Editing a minibinder against a putative serine acetyltransferase

The target, a putative serine acetyltransferase from Actinomycetes: MSSFFSTLTRDLGARSLPGVLAQAATVRGIATVLLRIEQAIGAKFPPIASVIKQFNHLLTGADIAWQASIGPGLTLFHPTGVVIGPFVTIGDDVQIQQGVTLEGPGFDIAKGEYAPSPVLGDRVRLGAGAKITGPLALGDGVTVGTNSVVTKDVPSHTTVVGVPARPVGSRTTDDDDALGAAER

The starting binder, 72 residues long: SSYARSVISIGSLQLAGAERAAATQSPDEVEQKFGRYQKVLRRLRPSSPELRRLRDELAARIERGRAARRAQ

In silico complex, binder last:
Amino acid sequence: MSSFFSTLTRDLGARSLPGVLAQAATVRGIATVLLRIEQAIGAKFPPIASVIKQFNHLLTGADIAWQASIGPGLTLFHPTGVVIGPFVTIGDDVQIQQGVTLEGPGFDIAKGEYAPSPVLGDRVRLGAGAKITGPLALGDGVTVGTNSVVTKDVPSHTTVVGVPARPVGSRTTDDDDALGAAER
Amino acid sequence: SSYARSVISIGSLQLAGAERAAATQSPDEVEQKFGRYQKVLRRLRPSSPELRRLRDELAARIERGRAARRAQ
């Protein structure tokens, strides 16, 4: 109980149960509370957790599997269109905008198990509509730009943008072209 | 593969960070973090013997850290 409550207070930025209830009057607060309830009961009562997930999806637009492992301090700025598949692993203090997809390839019938799903570190920031699908690893402090499609693992403390997403702030081909031009 | 190596790298950084910040993180937060990445490693199926060894070494290190914290 205290672990569940402390997780909610970190997620919602509240300090007490009345503070949690006040934040739960918002759509983003409702999405977070229902998510933490479904995850708290999922392994013991899967059919009930699945109903809570469906209710959350209907009410808020967030479609988050109770089998995902998500550290405390989760911020769902806009839950609409967020998809987080089963067995996705997310660290602490992650920020997620609307329309983000975190999904593995699904159940592998040939192997009888779920295929590898995205693994995210701490303090990751996912811009609106970012797509992280398949077996992808994002390190601590990664930022993914709005509407970016991640196709490769992203090292810690790297910002990536675009389709396909590429690191920003790295040396450009222009620097190399300038050196080559000097040699002409 | 690059995914398996990256997942092992994330777990190593998380463990090192937790070891450095033990006085500033609550025992429950550290335990949840170790448990989360140990589950990830348990599901990881690298094809390379090198990566399987690294996975197993990291998993053992995480378990030792969890056991030491439970003894406190």

The site consists mostly of target loops. Binder helix 1 lies along a nonpolar patch that includes target Pro116, Val119, Pro135 and Leu136, and hydrogen-bonds to target Asp140 and Asp153. Helix 2 crosses target Phe87 and Thr89 and forms salt bridges with Asp92 and Asp122. All structures and outcomes here are model predictions, unverified by experiment. Each variant is built on the best design so far, called the parent.

1. Does G11L+V40A+R43Q improve the fit to the target?

Result: Yes, predicted binding improves, and this variant becomes the parent. On helix 2, Arg43 rests against target Phe87, whereas Gln43 meets target Pro116 and hydrogen-bonds to the backbone of Ser117. The smaller Ala40 keeps target Thr89 but leaves Val119, and position 11 on helix 1 makes no lasting contact either way. Binder Lys39 gains a bond to the target Gln67 backbone, while binder Lys33 and Tyr37 lose their links to target Asp122 and Leu120, respectively. The new backbone bonds may outweigh these losses, but no single edit can be credited.

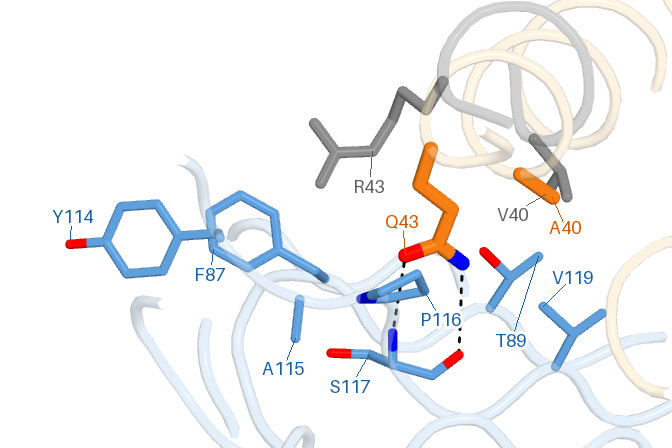
R43Q and V40A near target Phe87, Thr89, Pro116 and Ser117, with old side chains gray, new ones orange and target residues blue. Each close-up shows one of several predicted models, with close polar atoms joined by dashes; the description keeps to bonds found in a majority of the models.

2. How would binding shift if the binder took on A40S?

Result: It would likely weaken, so the parent stays. Ser40 hydrogen-bonds to target Thr89, which alanine simply packs against, and also touches target Val119. However, binder Arg36 loses its contact with that threonine. A hydroxyl must shed water to enter an interface, and the new bond may not repay that cost.

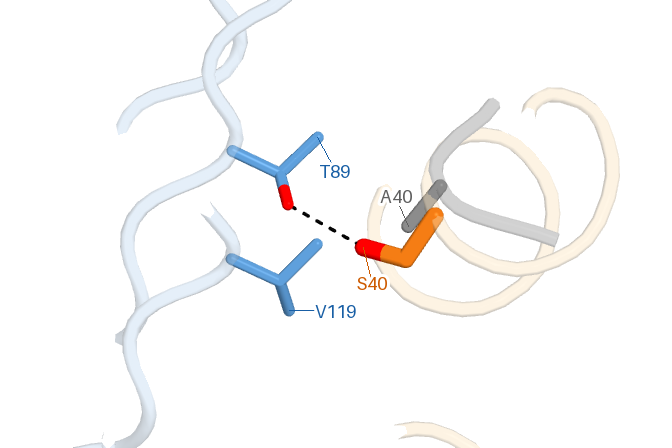
A40S beside target Thr89 and Val119.

3. What change in predicted affinity follows from Q43L?

Result: Predicted affinity falls sharply, and Gln43 is kept. Leucine holds no stable contact with the target, giving up both the packing against Pro116 and the bond to the Ser117 backbone. The two side chains are similar in size, which suggests that this spot needs the hydrogen bonding of glutamine's amide.

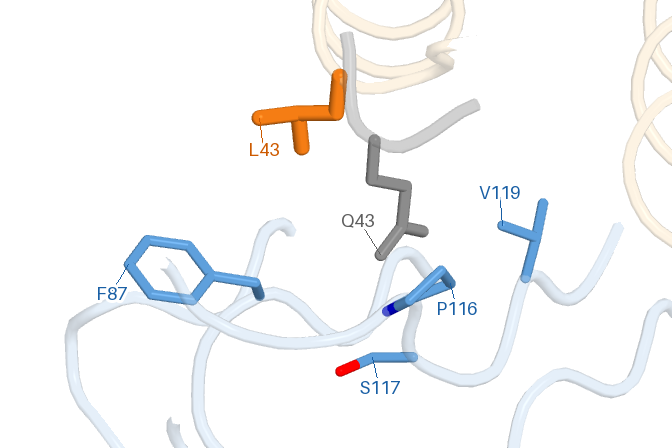
Q43L near target Phe87, Pro116 and Ser117.

4. Is the I10Y+E29Q+Q43M variant a stronger binder than the parent?

Result: No, it is predicted to be much weaker and is dropped. It cannot be placed reliably on the target, so only the parent's contacts offer clues. There, Ile10 on helix 1 fits against target Ala137 and Gly139, where tyrosine may be too bulky. Met43 lacks the amide that bonds to target Ser117, while Glu29 on helix 2 has no regular contact to lose. The effects of the three edits cannot be separated.

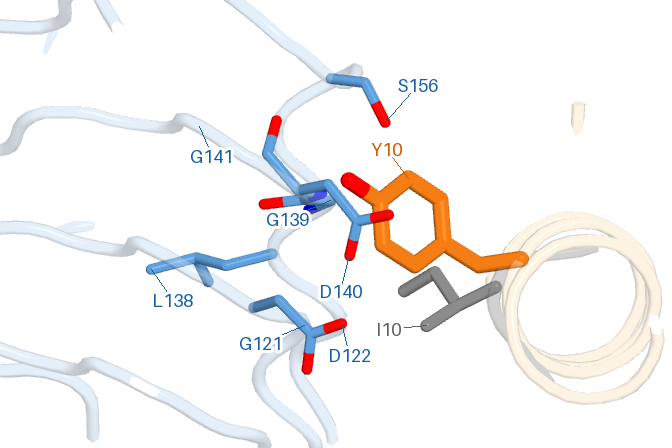
I10Y near target Leu138, Gly139 and Asp140, with the variant laid onto the parent's pose.

5. Would the G35R variant be preferred over the parent for engaging the target?

Result: Yes, it is expected to bind better, and G35R is carried forward. Neither residue at this helix 2 position consistently touches the target. Farther along the helix, however, Lys39 now lies against target Phe87 and Thr89, and binder Gln43 adds a bond to the Phe87 backbone. Arginine favors a helix far more than glycine does, so it may steady the segment carrying these residues.

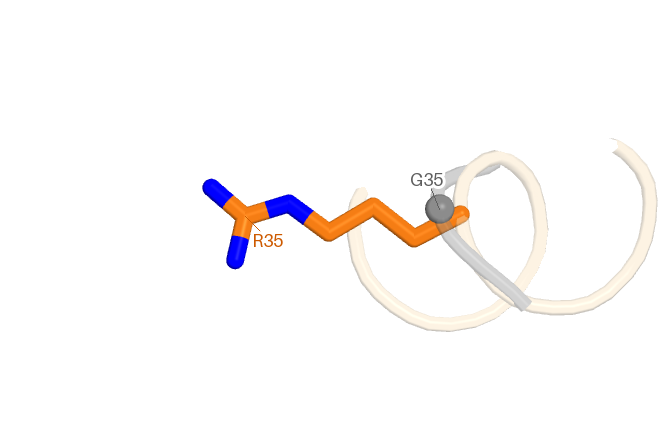
G35R, with no target residue close enough to draw.

6. If A22L were made, would binding suffer?

Result: No, predicted binding holds about steady, and the parent is retained. Position 22 on helix 1 makes no sustained target contact as alanine or leucine, so the added nonpolar surface probably goes unused. Binder Gln43 loses its bond to the target Phe87 backbone, apparently at little cost.

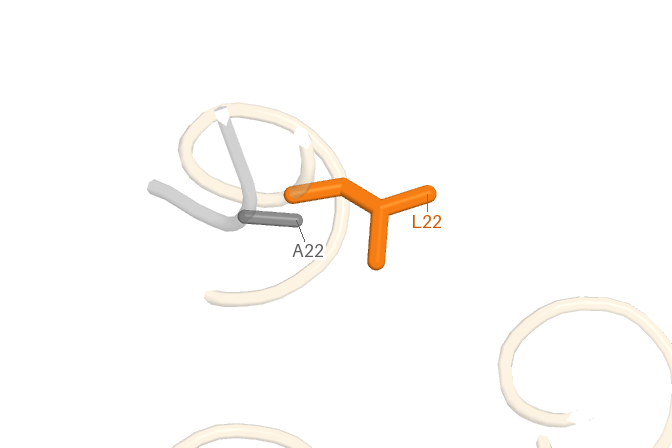
A22L, with no target residue near enough to show.

7. Does S2P+V7T+Q38E improve complementarity at the interface?

Result: No, modelled binding worsens greatly, and the edits are discarded. No dependable bound arrangement emerges. In the parent, helix 1 uses Ser2 to hydrogen-bond to target Asp153 and Val7 to cover target Val119. Proline cannot donate that bond, and threonine brings a hydroxyl to a nonpolar contact. Binder Gln38 has no steady partner, though glutamate would add negative charge against an acidic site. Any of these could contribute.

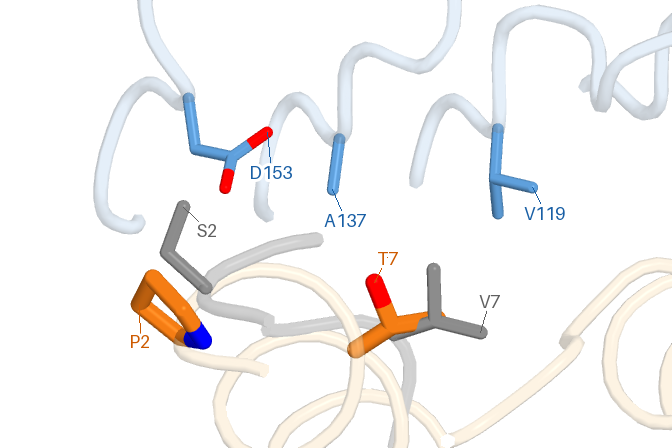
V7T and S2P near target Val119, Ala137 and Asp153, with the variant laid onto the parent's pose.

8. How would binding respond to E29Y?

Result: It would probably not shift, so Glu29 stays. Unlike glutamate, Tyr29 engages the target, hydrogen-bonding to its Arg10 and Asp92 and leaning on Pro72. These contacts bring no clear gain, perhaps because bonds at the rim of a site largely replace bonds to water.

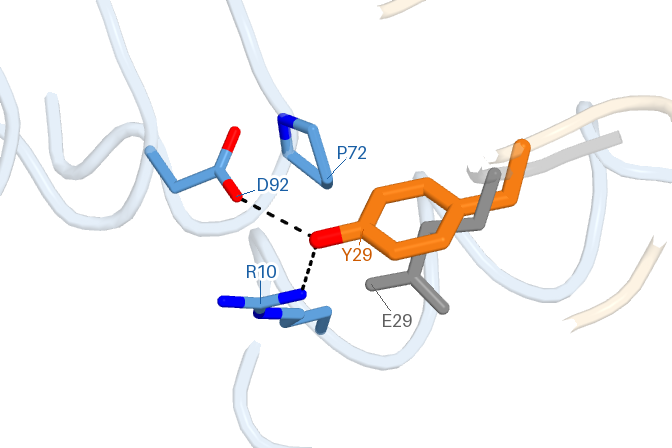
E29Y with target Arg10, Pro72 and Asp92.

9. What happens to predicted affinity with L13P?

Result: Predicted affinity rises, and this variant becomes the parent. Neither leucine nor proline at this helix 1 position has a persistent target contact, so the contacts do not explain the gain. Proline usually bends or disrupts a helix and might adjust how this one sits, but that is conjecture.

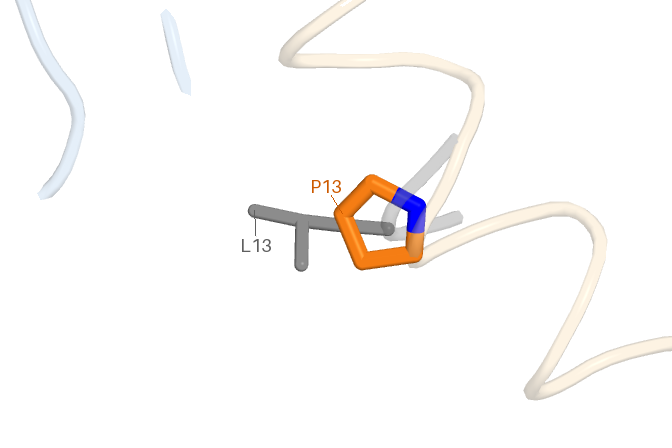
L13P, with no target residue within drawing range.

10. Does the Q14M variant bind more strongly than the parent?

Result: No, its computed binding is far weaker, and Gln14 remains. Glutamine on helix 1 hydrogen-bonds to target Asp140, whereas methionine settles against target Gly121 and Asp122. Helix 2 also suffers: Arg36 loses a bond to the target Ile90 backbone, and binder Lys39 loses its hold on target Pro86 and Phe87. A nonpolar side chain seems a poor match for this acidic patch, and the missing bond may unsettle both helices.

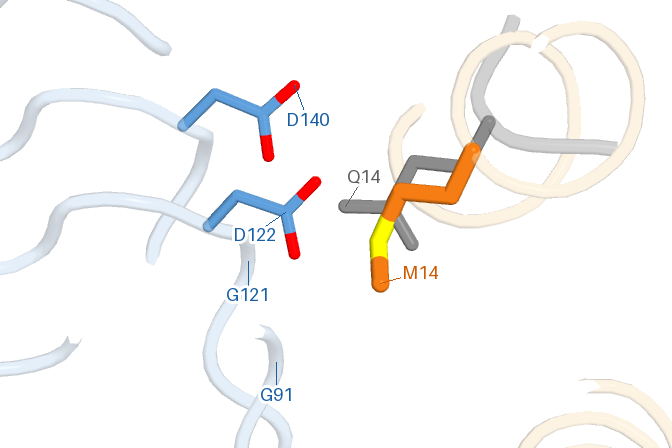
Q14M among target Gly121, Asp122 and Asp140.

11. Would S12A+K39R+R42A be preferred over the parent?

Result: No, neither is predicted to bind better, so the parent stands. Binder positions 12 and 42 lack stable target contacts before and after. Arg39 keeps lysine's bond to the target Gln67 backbone but trades target Pro86, Phe87 and Thr89 for Ser69. Binder Ile10 also leaves target Leu138, and binder Arg36 loses its bond to target Ile90. The new contact or the helix-favoring alanines may offset these losses.

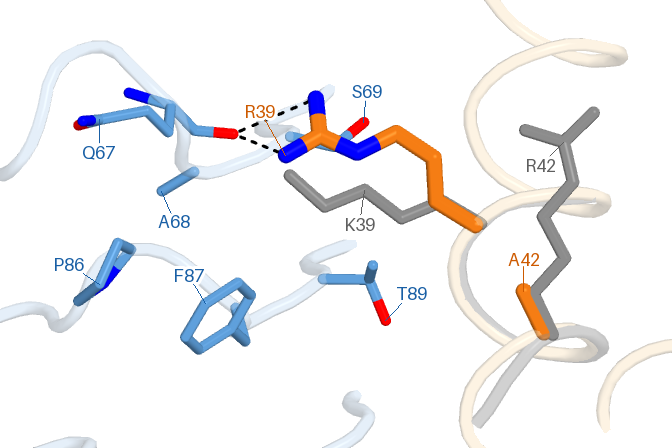
K39R and R42A near target Gln67, Ser69, Pro86 and Phe87.

12. Would binding suffer with K39L?

Result: No, it is expected to stay about level, and the edit is not adopted. Leu39 preserves the packing against target Phe87 and Thr89 but cannot bond to the backbones of target Gln67 and Pro86. Lysine's hydrocarbon stem may therefore matter more here than its charged tip.

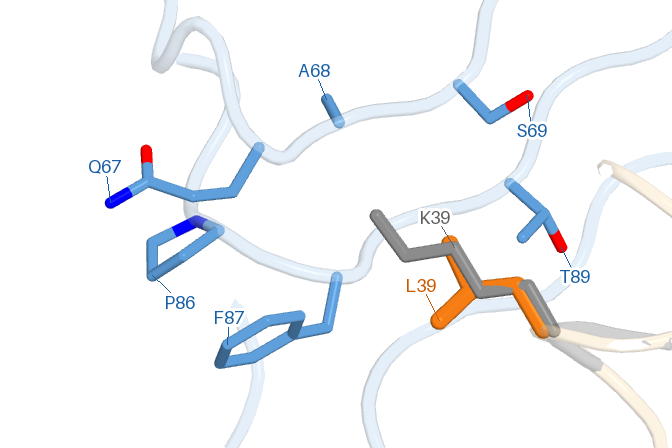
K39L beside target Gln67, Pro86, Phe87 and Thr89.

13. Does Q32T improve the match to the target?

Result: No, predicted binding is essentially unchanged, and Gln32 is kept. The shorter threonine on helix 2 loses the hydrogen bond to target Ser3, and binder Asp28 parts from the same serine. Contact with this target helix appears to contribute little.

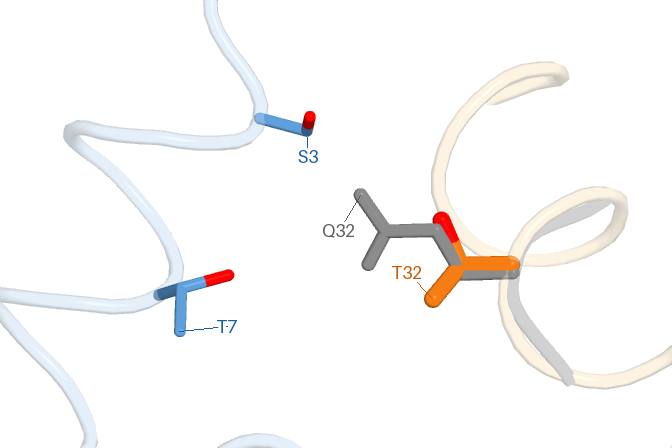
Q32T near target Ser3 and Thr7.

14. How would binding shift with Y3E?

Result: It would likely weaken severely, so the parent is unchanged. Tyr3 on helix 1 lies against target Pro116, Pro135 and Leu136, bonds to the Ser117 backbone, and uses its own backbone to bond to target Asp153. The variant's position on the target is uncertain. Plausibly, glutamate both fails to cover the nonpolar patch and repels Asp153.

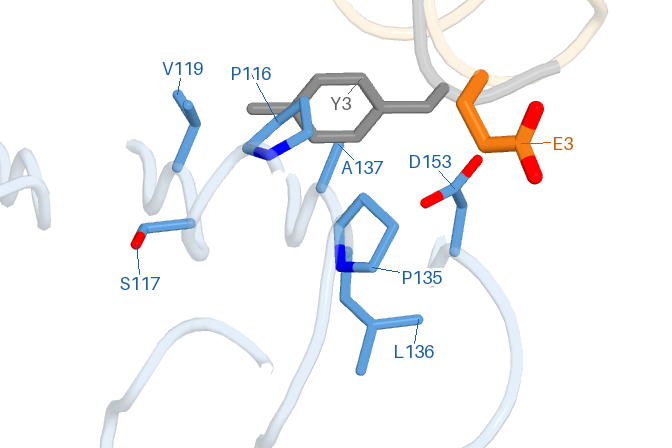
Y3E near target Pro116, Pro135, Leu136 and Asp153, with the variant laid onto the parent's pose.

15. How does predicted affinity change with Y3I?

Result: Predicted affinity falls steeply, and Tyr3 is retained. Isoleucine still touches target Pro116, Pro135 and Leu136, but the bonds to Ser117 and Asp153 disappear. Binder Ser2, Ile10 and Arg36 also lose contact with target Asp153, Leu138 and Thr89, respectively. Nonpolar packing alone seems insufficient, and tyrosine's ring and hydroxyl may help align the whole binder.

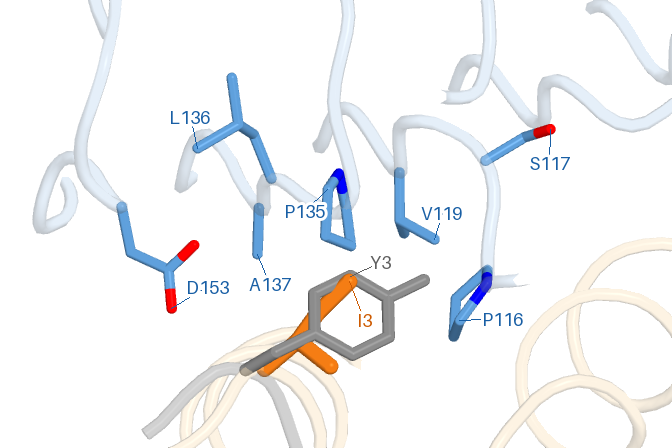
Y3I among target Pro116, Ser117, Pro135 and Leu136.

The best design is variant 9, which carries G11L+L13P+G35R+V40A+R43Q and is predicted to bind far better than the start.

Its sequence: SSYARSVISILSPQLAGAERAAATQSPDEVEQKFRRYQKALRQLRPSSPELRRLRDELAARIERGRAARRAQ

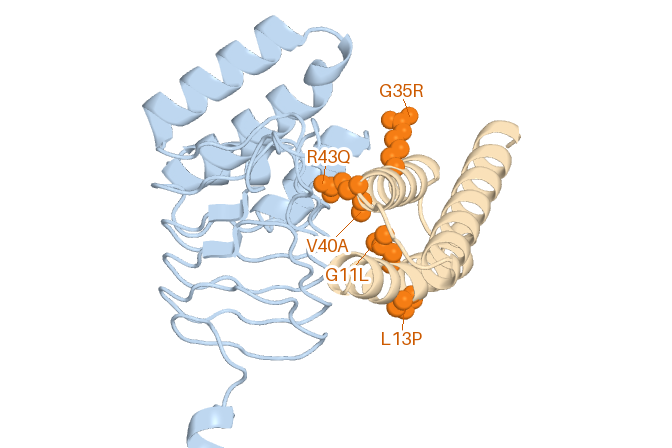
The final complex, with the target pale blue, the binder pale orange and side chains that differ from the start as orange spheres.

The predictions favor a binder that combines packing with well-placed hydrogen bonds to the target's loops. The clearest preferences are tyrosine at position 3 for the patch around target Pro116 and Pro135, glutamine at 14 for target Asp140, and glutamine at 43 for the target Ser117 backbone. Binder Ser2, Val7 and Ile10 look worth keeping, though they change only alongside other edits. Binder Ser6, Lys33 and Arg36 meet target aspartates but go untested.

On helix 2, the predictions favor alanine over serine at 40 and accept lysine or leucine at 39. Away from direct contact, they prefer Arg35 to glycine and, for unclear reasons, Pro13 to leucine. Gaining contacts at binder position 29 or losing them at 32 makes little difference. The main edits to avoid are aliphatic replacements for the hydrogen-bonding side chains at 3, 14 and 43, and a negative charge at 3.